# A nanobody against an Acidihalobacter methyltransferase-family protein

The starting design is a 112-residue nanobody (VHH) that sits across a helix and neighbouring loops of its target, a methylated-DNA-[protein]-cysteine S-methyltransferase DNA binding domain-containing protein from Acidihalobacter. All structures and binding effects here are computed, and only experiment could confirm them.

Target sequence: MTSRLIGALPMPWATLGVHAESDRLTGLDWLTAESDVTPEGGPLTTTERVLLERCRSQIERYLQDPAQGFDLPLTEALGTPFQRRVWAALCAIPTGEVRSYGTLAAALGSGPRAVAQACRANPWALVVPCHRVVSSNGWGGYGGATDTDSRLLRVKRAILAHEGATVQAHSSSAS

Starting nanobody: EVQLVESGGGLVQAGGSLRLSCVASGITGGRFFAAWYRQPPGNERDWVATIMSGIRSYADSVKGRFTVSRDNAKNTLYLQMNSLEPEDTATYYCWDQRHQIWGQGTLVTVSS

Computed backbone of the complex, before any changes:
Amino acid sequence: MTSRLIGALPMPWATLGVHAESDRLTGLDWLTAESDVTPEGGPLTTTERVLLERCRSQIERYLQDPAQGFDLPLTEALGTPFQRRVWAALCAIPTGEVRSYGTLAAALGSGPRAVAQACRANPWALVVPCHRVVSSNGWGGYGGATDTDSRLLRVKRAILAHEGATVQAHSSSAS
Amino acid sequence: EVQLVESGGGLVQAGGSLRLSCVASGITGGRFFAAWYRQPPGNERDWVATIMSGIRSYADSVKGRFTVSRDNAKNTLYLQMNSLEPEDTATYYCWDQRHQIWGQGTLVTVSS
Repeated sequence: MTSRLIGALPMPWATLGVHAESDRLTGLDWLTAESDVTPEGGPLTTTERVLLERCRSQIERYLQDPAQGFDLPLTEALGTPFQRRVWAALCAIPTGEVRSYGTLAAALGSGPRAVAQACRANPWALVVPCHRVVSSNGWGGYGGATDTDSRLLRVKRAILAHEGATVQAHSSSAS
Repeated sequence: EVQLVESGGGLVQAGGSLRLSCVASGITGGRFFAAWYRQPPGNERDWVATIMSGIRSYADSVKGRFTVSRDNAKNTLYLQMNSLEPEDTATYYCWDQRHQIWGQGTLVTVSS
């Protein structure tokens, strides 16, 4: 019925909040240090515990080997048709690769701004790999953060480094 | 060890149809996220279609003509290609997101 935080999974660059409704993930997001990690709405159900353990296990494998992909149940109740097209296209980007907003937009018959907005709307950080989309001259945004700053852009850089991806973002602000 | 084998390619006249299959072996249990790519002669691999849970996404160049589907009982991904055009000539590859692996490809040639 109602989406809620069911757990928090520490990773080297941030803690991943896990949100679910029943047996489906409704969100994955990078928590701040001030975030309340207590599950909302009381003790976890058996279904939620199984789902959280599935997430934990796959995250551990990904940390050991970033070529290990994810097989997690995402809710089908979120997003506009266009957003879902973008999110599904993101999942086709292999680990270690990046795409520009423009290249992805051309493939989808759309524009880079619309693709960027759909990427910002991605409910499932890491698993739907919007971190693999960059601007043509830098890192681009991540989770609503701007190019020049933030905790979330540091997370994006760390994830891409873990994945072995090469990005020319170091010169983006100077070039 | 997981392996992907594409089949169903061949020569077809423009306007025709083909159905490609990608059989996965060595997969344990569950569902898989998968995509079709194609590599036209002398060009890079281009994304064609993705199936993710119940969501299907298509490159604009094939939208309305191609349909991706899967049969989990057979561990098989399908690409139904209708209204084929010479520009669809390419080697078609399936890619499994979970294992980050590619098949060997199947050649589709569309003659005018």

Residues are numbered sequentially along each chain, without an antibody numbering scheme. The binder's CDR2 and framework residues Y37 and W47 cover the target helix from R84 to A92, while framework D60 hydrogen-bonds to target A107. CDR3 reaches the target loops around G69 and T95. Each candidate is built on the baseline, the best design so far, and compared with it.

## 1. W95→Y

With W95→Y in the binder's CDR3, predicted binding is far weaker. The tryptophan packs against target A92 and P94, whereas the tyrosine variant finds no reliable placement. A smaller ring with a polar hydroxyl probably covers this nonpolar patch less well.

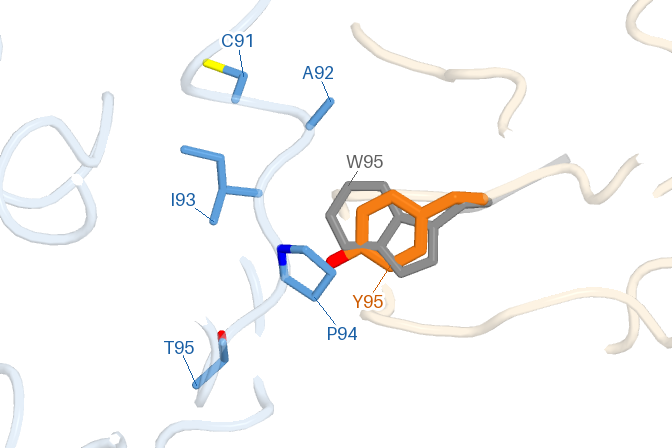
W95→Y beside target residues C91 to T95, with the old side chain gray, the new one orange and the target blue. In every panel, a dashed line is a polar contact in that particular model; a bond that most other predictions lack is treated as absent in the text.

## 2. Q100→V

The CDR3 replacement Q100→V ranks much lower. Glutamine rests on target A67 and hydrogen-bonds to both the backbone and side chain of target T95. Valine's side chain can make neither bond, which may be why the model cannot settle on a binding arrangement.

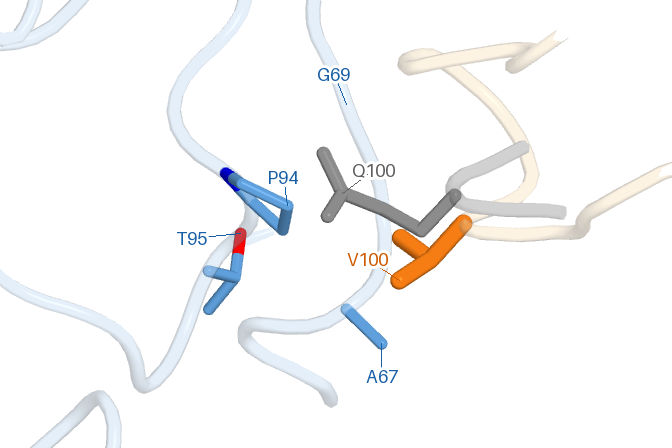
Q100→V, overlaid on the baseline pose, near target A67, G69, P94 and T95.

## 3. Q97→S

Q97→S, also in CDR3, underperforms badly in silico. Glutamine only grazes target G69, F70 and C91, yet the serine variant has no dependable pose. Such light contacts do not explain so large a loss, although side-chain length may matter.

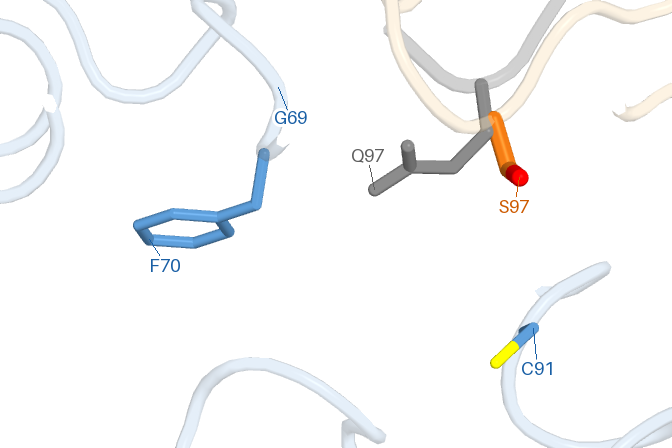
Q97→S near target G69, F70 and C91.

## 4. Q97→R

Q97→R ranks higher and becomes the baseline. Where glutamine merely brushes the surface, arginine packs on target C91 and hydrogen-bonds to the backbones of F70 and V127. Its long chain and several hydrogen-bond donors seem well suited to reaching backbone carbonyls.

Elsewhere, binder R31 gains a backbone hydrogen bond to target D71. Binder G54 loses its bond to target E76, and binder K63 stops packing on target R85.

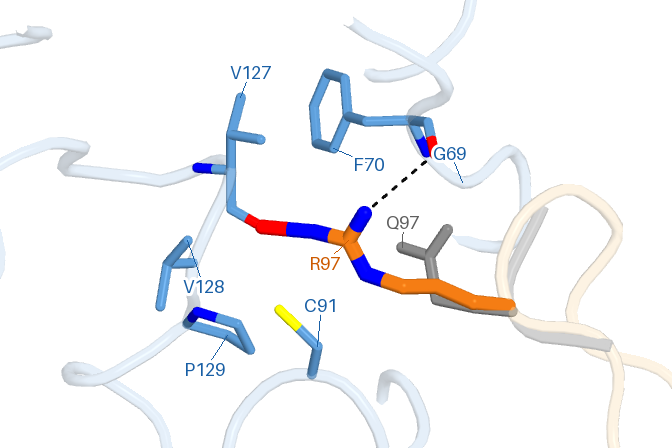
Q97→R among target G69, F70, C91 and V127 to P129.

## 5. M52→L

Replacing M52 in CDR2, M52→L, leaves the ranking essentially unchanged. Both side chains pack on A88 and C91 of the target helix, suggesting that either mid-sized hydrophobic residue serves. The baseline keeps methionine.

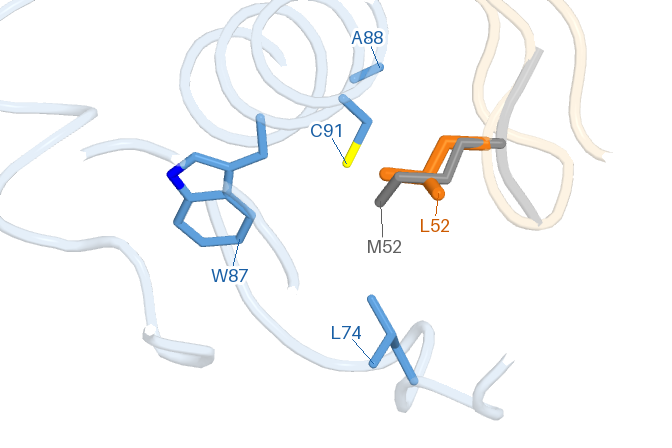
M52→L near target L74, W87, A88 and C91.

## 6. W95→V

The CDR3 candidate W95→V is predicted to bind far worse. No convincing complex emerges once tryptophan's packing on target A92 and P94 is removed. Valine is hydrophobic but small, so together with the tyrosine result this points to a need for a broad ring surface.

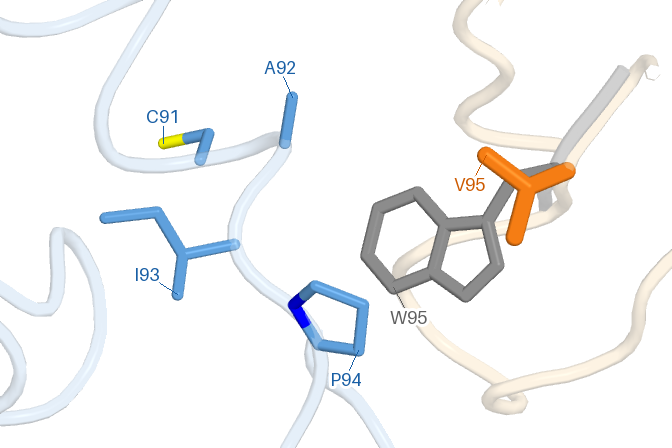
W95→V, overlaid on the baseline pose, beside target C91 to P94.

## 7. R97→G

R97→G in CDR3 drops far below the baseline in the ranking. Glycine has no side chain to reach the target's F70 and V127 backbones or to pack on C91, and the binder's placement becomes uncertain. Added loop flexibility may contribute.

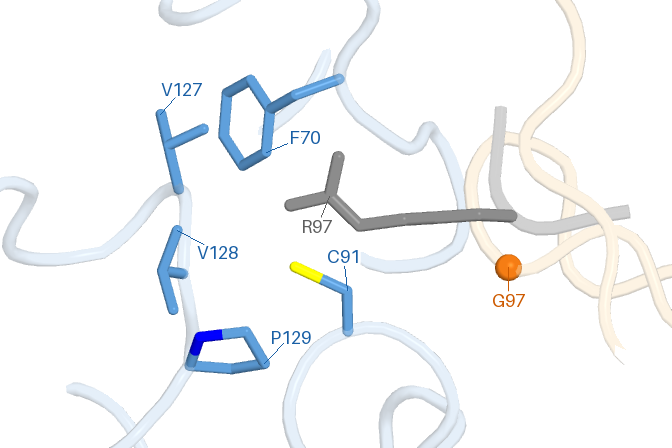
R97→G, overlaid on the baseline pose, near target F70, C91 and V127 to P129.

## 8. G54→S

With G54→S in CDR2, predicted binding is stronger, and the replacement is carried forward. The baseline's glycine has no steady contact, while serine hydrogen-bonds to target E76 through both backbone and side chain. Neighbouring binder S53 also gains a bond to E76. Small hydroxyl groups are natural partners for a carboxylate, which plausibly accounts for the gain.

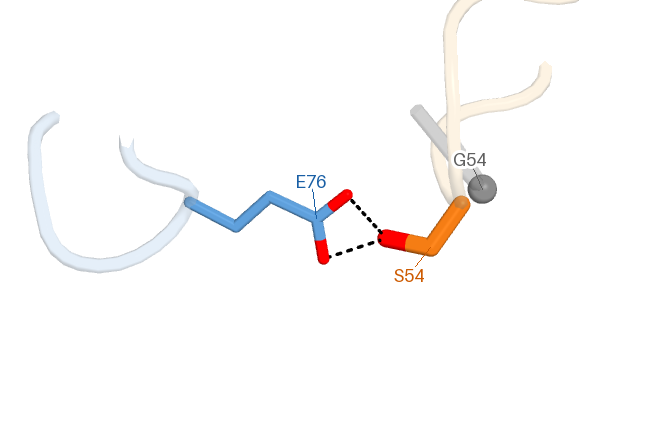
G54→S beside target E76.

## 9. R98→K

The CDR3 replacement R98→K performs about as well as the baseline in silico and is not kept. Both residues make a backbone-to-backbone hydrogen bond with target G69 and pack on D71. Lysine also forms a salt bridge with D71, as arginine does in the starting design, but this brings no evident advantage.

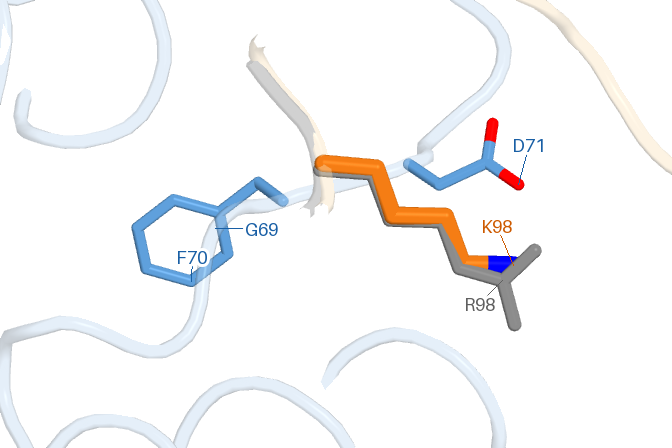
R98→K beside target G69, F70 and D71.

## 10. S54→K, I55→H and W95→Y

Combining S54→K and I55→H in CDR2 with W95→Y in CDR3 gives a candidate that ranks much lower. The original residues bond to target E76, pack on R84, and cover A92 and P94, respectively. The variant has no trustworthy pose. W95→Y alone is very damaging in the first candidate and could suffice here, so the CDR2 replacements cannot be judged.

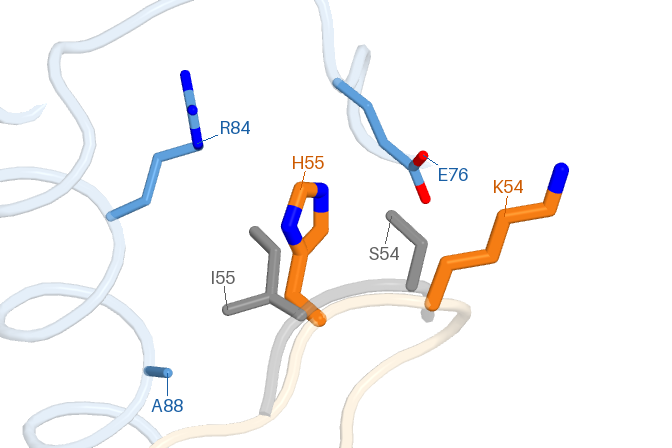
I55→H and S54→K, overlaid on the baseline pose, near target E76, R84 and A88.

## 11. A35→L, S53→R and Y58→H

Predicted binding is far weaker when A35→L in CDR1 accompanies S53→R and Y58→H in CDR2. In the baseline, A35 lightly touches target A92, S53 bonds to target E76, and the backbone of Y58 bonds to target R85. The variant cannot be placed with confidence. Crowding by leucine or arginine is possible, but no single replacement can be blamed.

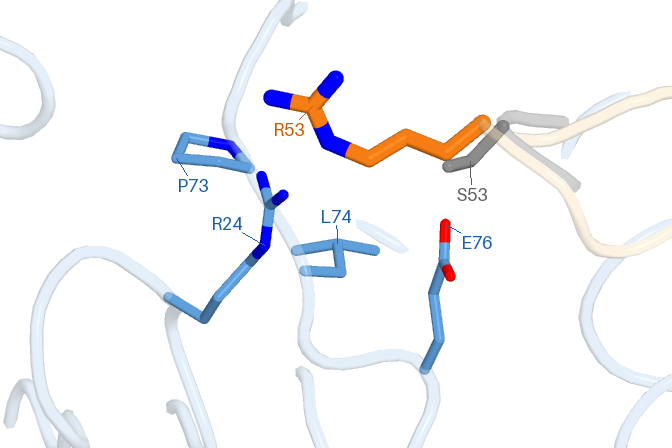
S53→R near target R24, P73, L74 and E76.

## 12. S53→G

S53→G in CDR2 outperforms the baseline in silico and takes its place. Serine's hydrogen bond to target E76 disappears, and glycine hardly meets that residue, so the contacts do not explain the gain. Perhaps glycine lets the loop turn with less strain.

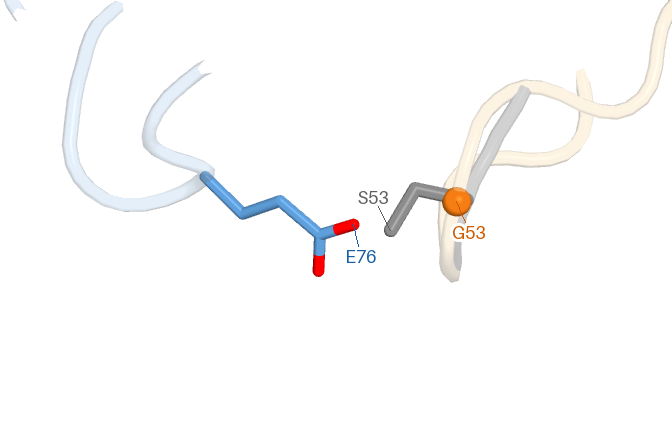
S53→G beside target E76.

## 13. R97→Y

The candidate with R97→Y in CDR3 is predicted to bind much worse. The baseline's arginine packs on target C91 and bonds to the V127 backbone, while tyrosine yields no well-defined complex. Since serine and glycine also fare poorly, the site appears to want a long, flexible polar chain rather than bulk alone.

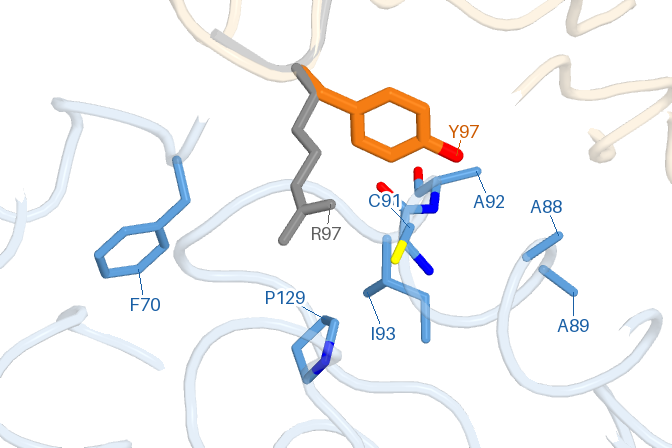
R97→Y, overlaid on the baseline pose, near target F70, C91, A92 and P129.

## 14. Q100→T

Q100→T in CDR3 ranks far lower. Threonine still packs on target A67 and adds a bond to its backbone, but it loses glutamine's packing and hydrogen bonds at target T95. Binder R98 gains a salt bridge to target D71, and binder R31 no longer sits near the like charge of target R54, yet neither change compensates. Threonine is polar but apparently too short.

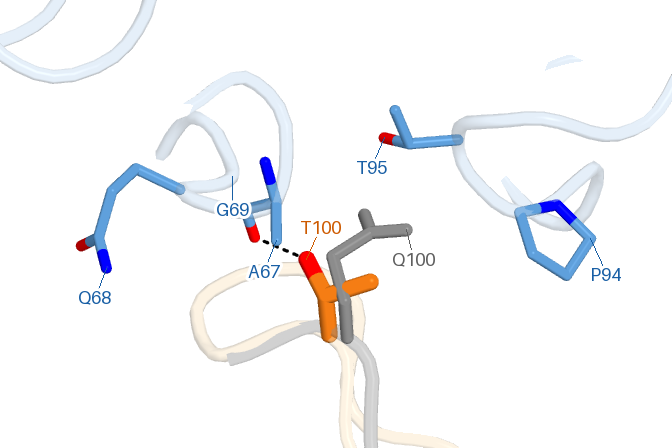
Q100→T near target A67 to G69, P94 and T95.

## 15. Q100→A

With Q100→A at the same position, predicted binding is weaker. Alanine keeps the packing on target A67 and gives up every contact with T95, while binder R98 again pairs with target D71. The loss is milder than with valine or threonine, hinting that a side chain branched close to the backbone carries an extra cost.

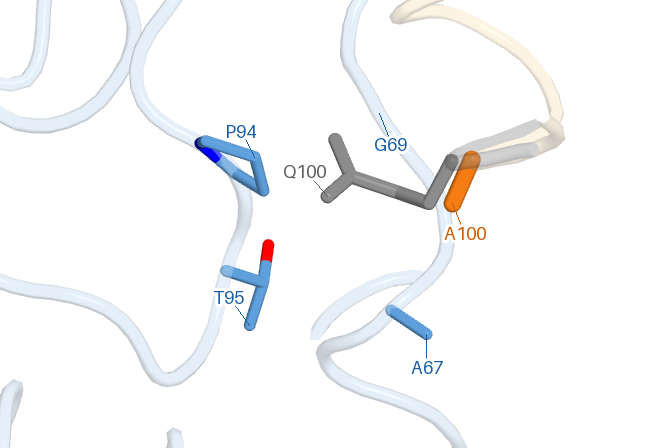
Q100→A near target A67, G69, P94 and T95.

## 16. F33→V, S57→A and R98→K

Together, F33→V in CDR1, S57→A in CDR2 and R98→K in CDR3 rank higher, and all three enter the baseline. Valine packs on target C91, where phenylalanine has no steady contact. Alanine keeps serine's packing on target R85 but loses the bond to its backbone. Lysine retains the G69 and D71 contacts and adds a salt bridge to D71. Binder R31 is also no longer close to target R54.

R98→K alone makes little difference on an earlier baseline, and the other two are never tested separately, so the credit belongs to the set.

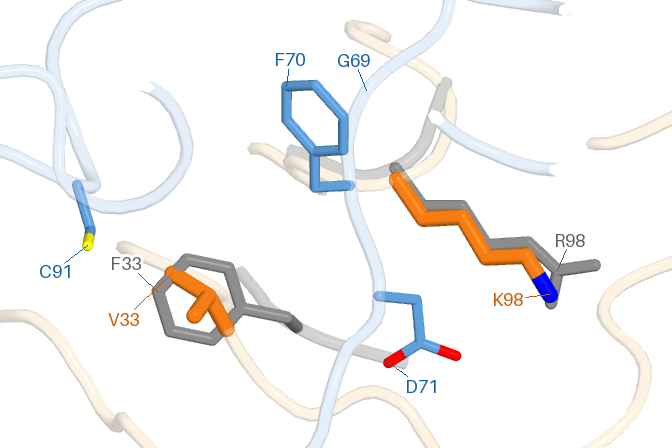
R98→K and F33→V near target G69, F70, D71 and C91.

## 17. F32→Y

F32→Y in CDR1 leaves predicted binding about the same, so phenylalanine stays. Both residues pack on target L74 and bond to D71 through their backbone. Tyrosine adds a hydrogen bond to the L74 backbone, which may only repay the cost of removing water from its hydroxyl.

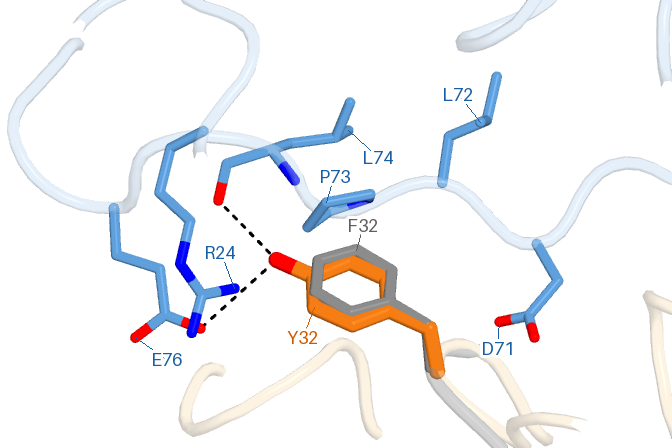
F32→Y near target R24, D71 to L74 and E76.

## What this target wants from a binder

The best design is candidate 16, carrying F33→V, S53→G, G54→S, S57→A, Q97→R and R98→K. It ranks far above the start, and its interface is predicted with confidence.

Final nanobody: EVQLVESGGGLVQAGGSLRLSCVASGITGGRFVAAWYRQPPGNERDWVATIMGSIRAYADSVKGRFTVSRDNAKNTLYLQMNSLEPEDTATYYCWDRKHQIWGQGTLVTVSS

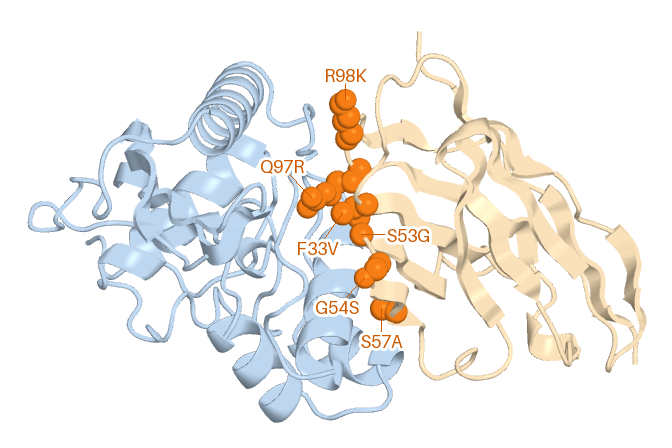
The final complex, with the target pale blue, the binder pale orange and the side chains that differ from the start as orange spheres.

The predictions favor three specific side chains in the binder's CDR3. W95 lays a broad ring over target A92 and P94, R97 reaches past target C91 to the F70 and V127 backbones, and Q100 hydrogen-bonds to target T95. Beside them, either arginine or lysine suits position 98, opposite target D71.

In CDR2, the predictions favor glycine at 53, serine at 54 facing target E76, and methionine or leucine at 52 against the helix. In CDR1, either phenylalanine or tyrosine at 32 covers target L74, while V33, like A57 in CDR2, is supported only as part of a combination. Binder Y37, W47, T50 and D60 contact the target in both the first and final designs, but their importance is untested.

The modelled results argue against shrinking binder position 95, putting a tiny or aromatic residue at 97, or shortening 100, especially to valine or threonine. They also caution against choosing a replacement just because it adds a hydrogen bond or salt bridge, since several such additions bring no predicted gain.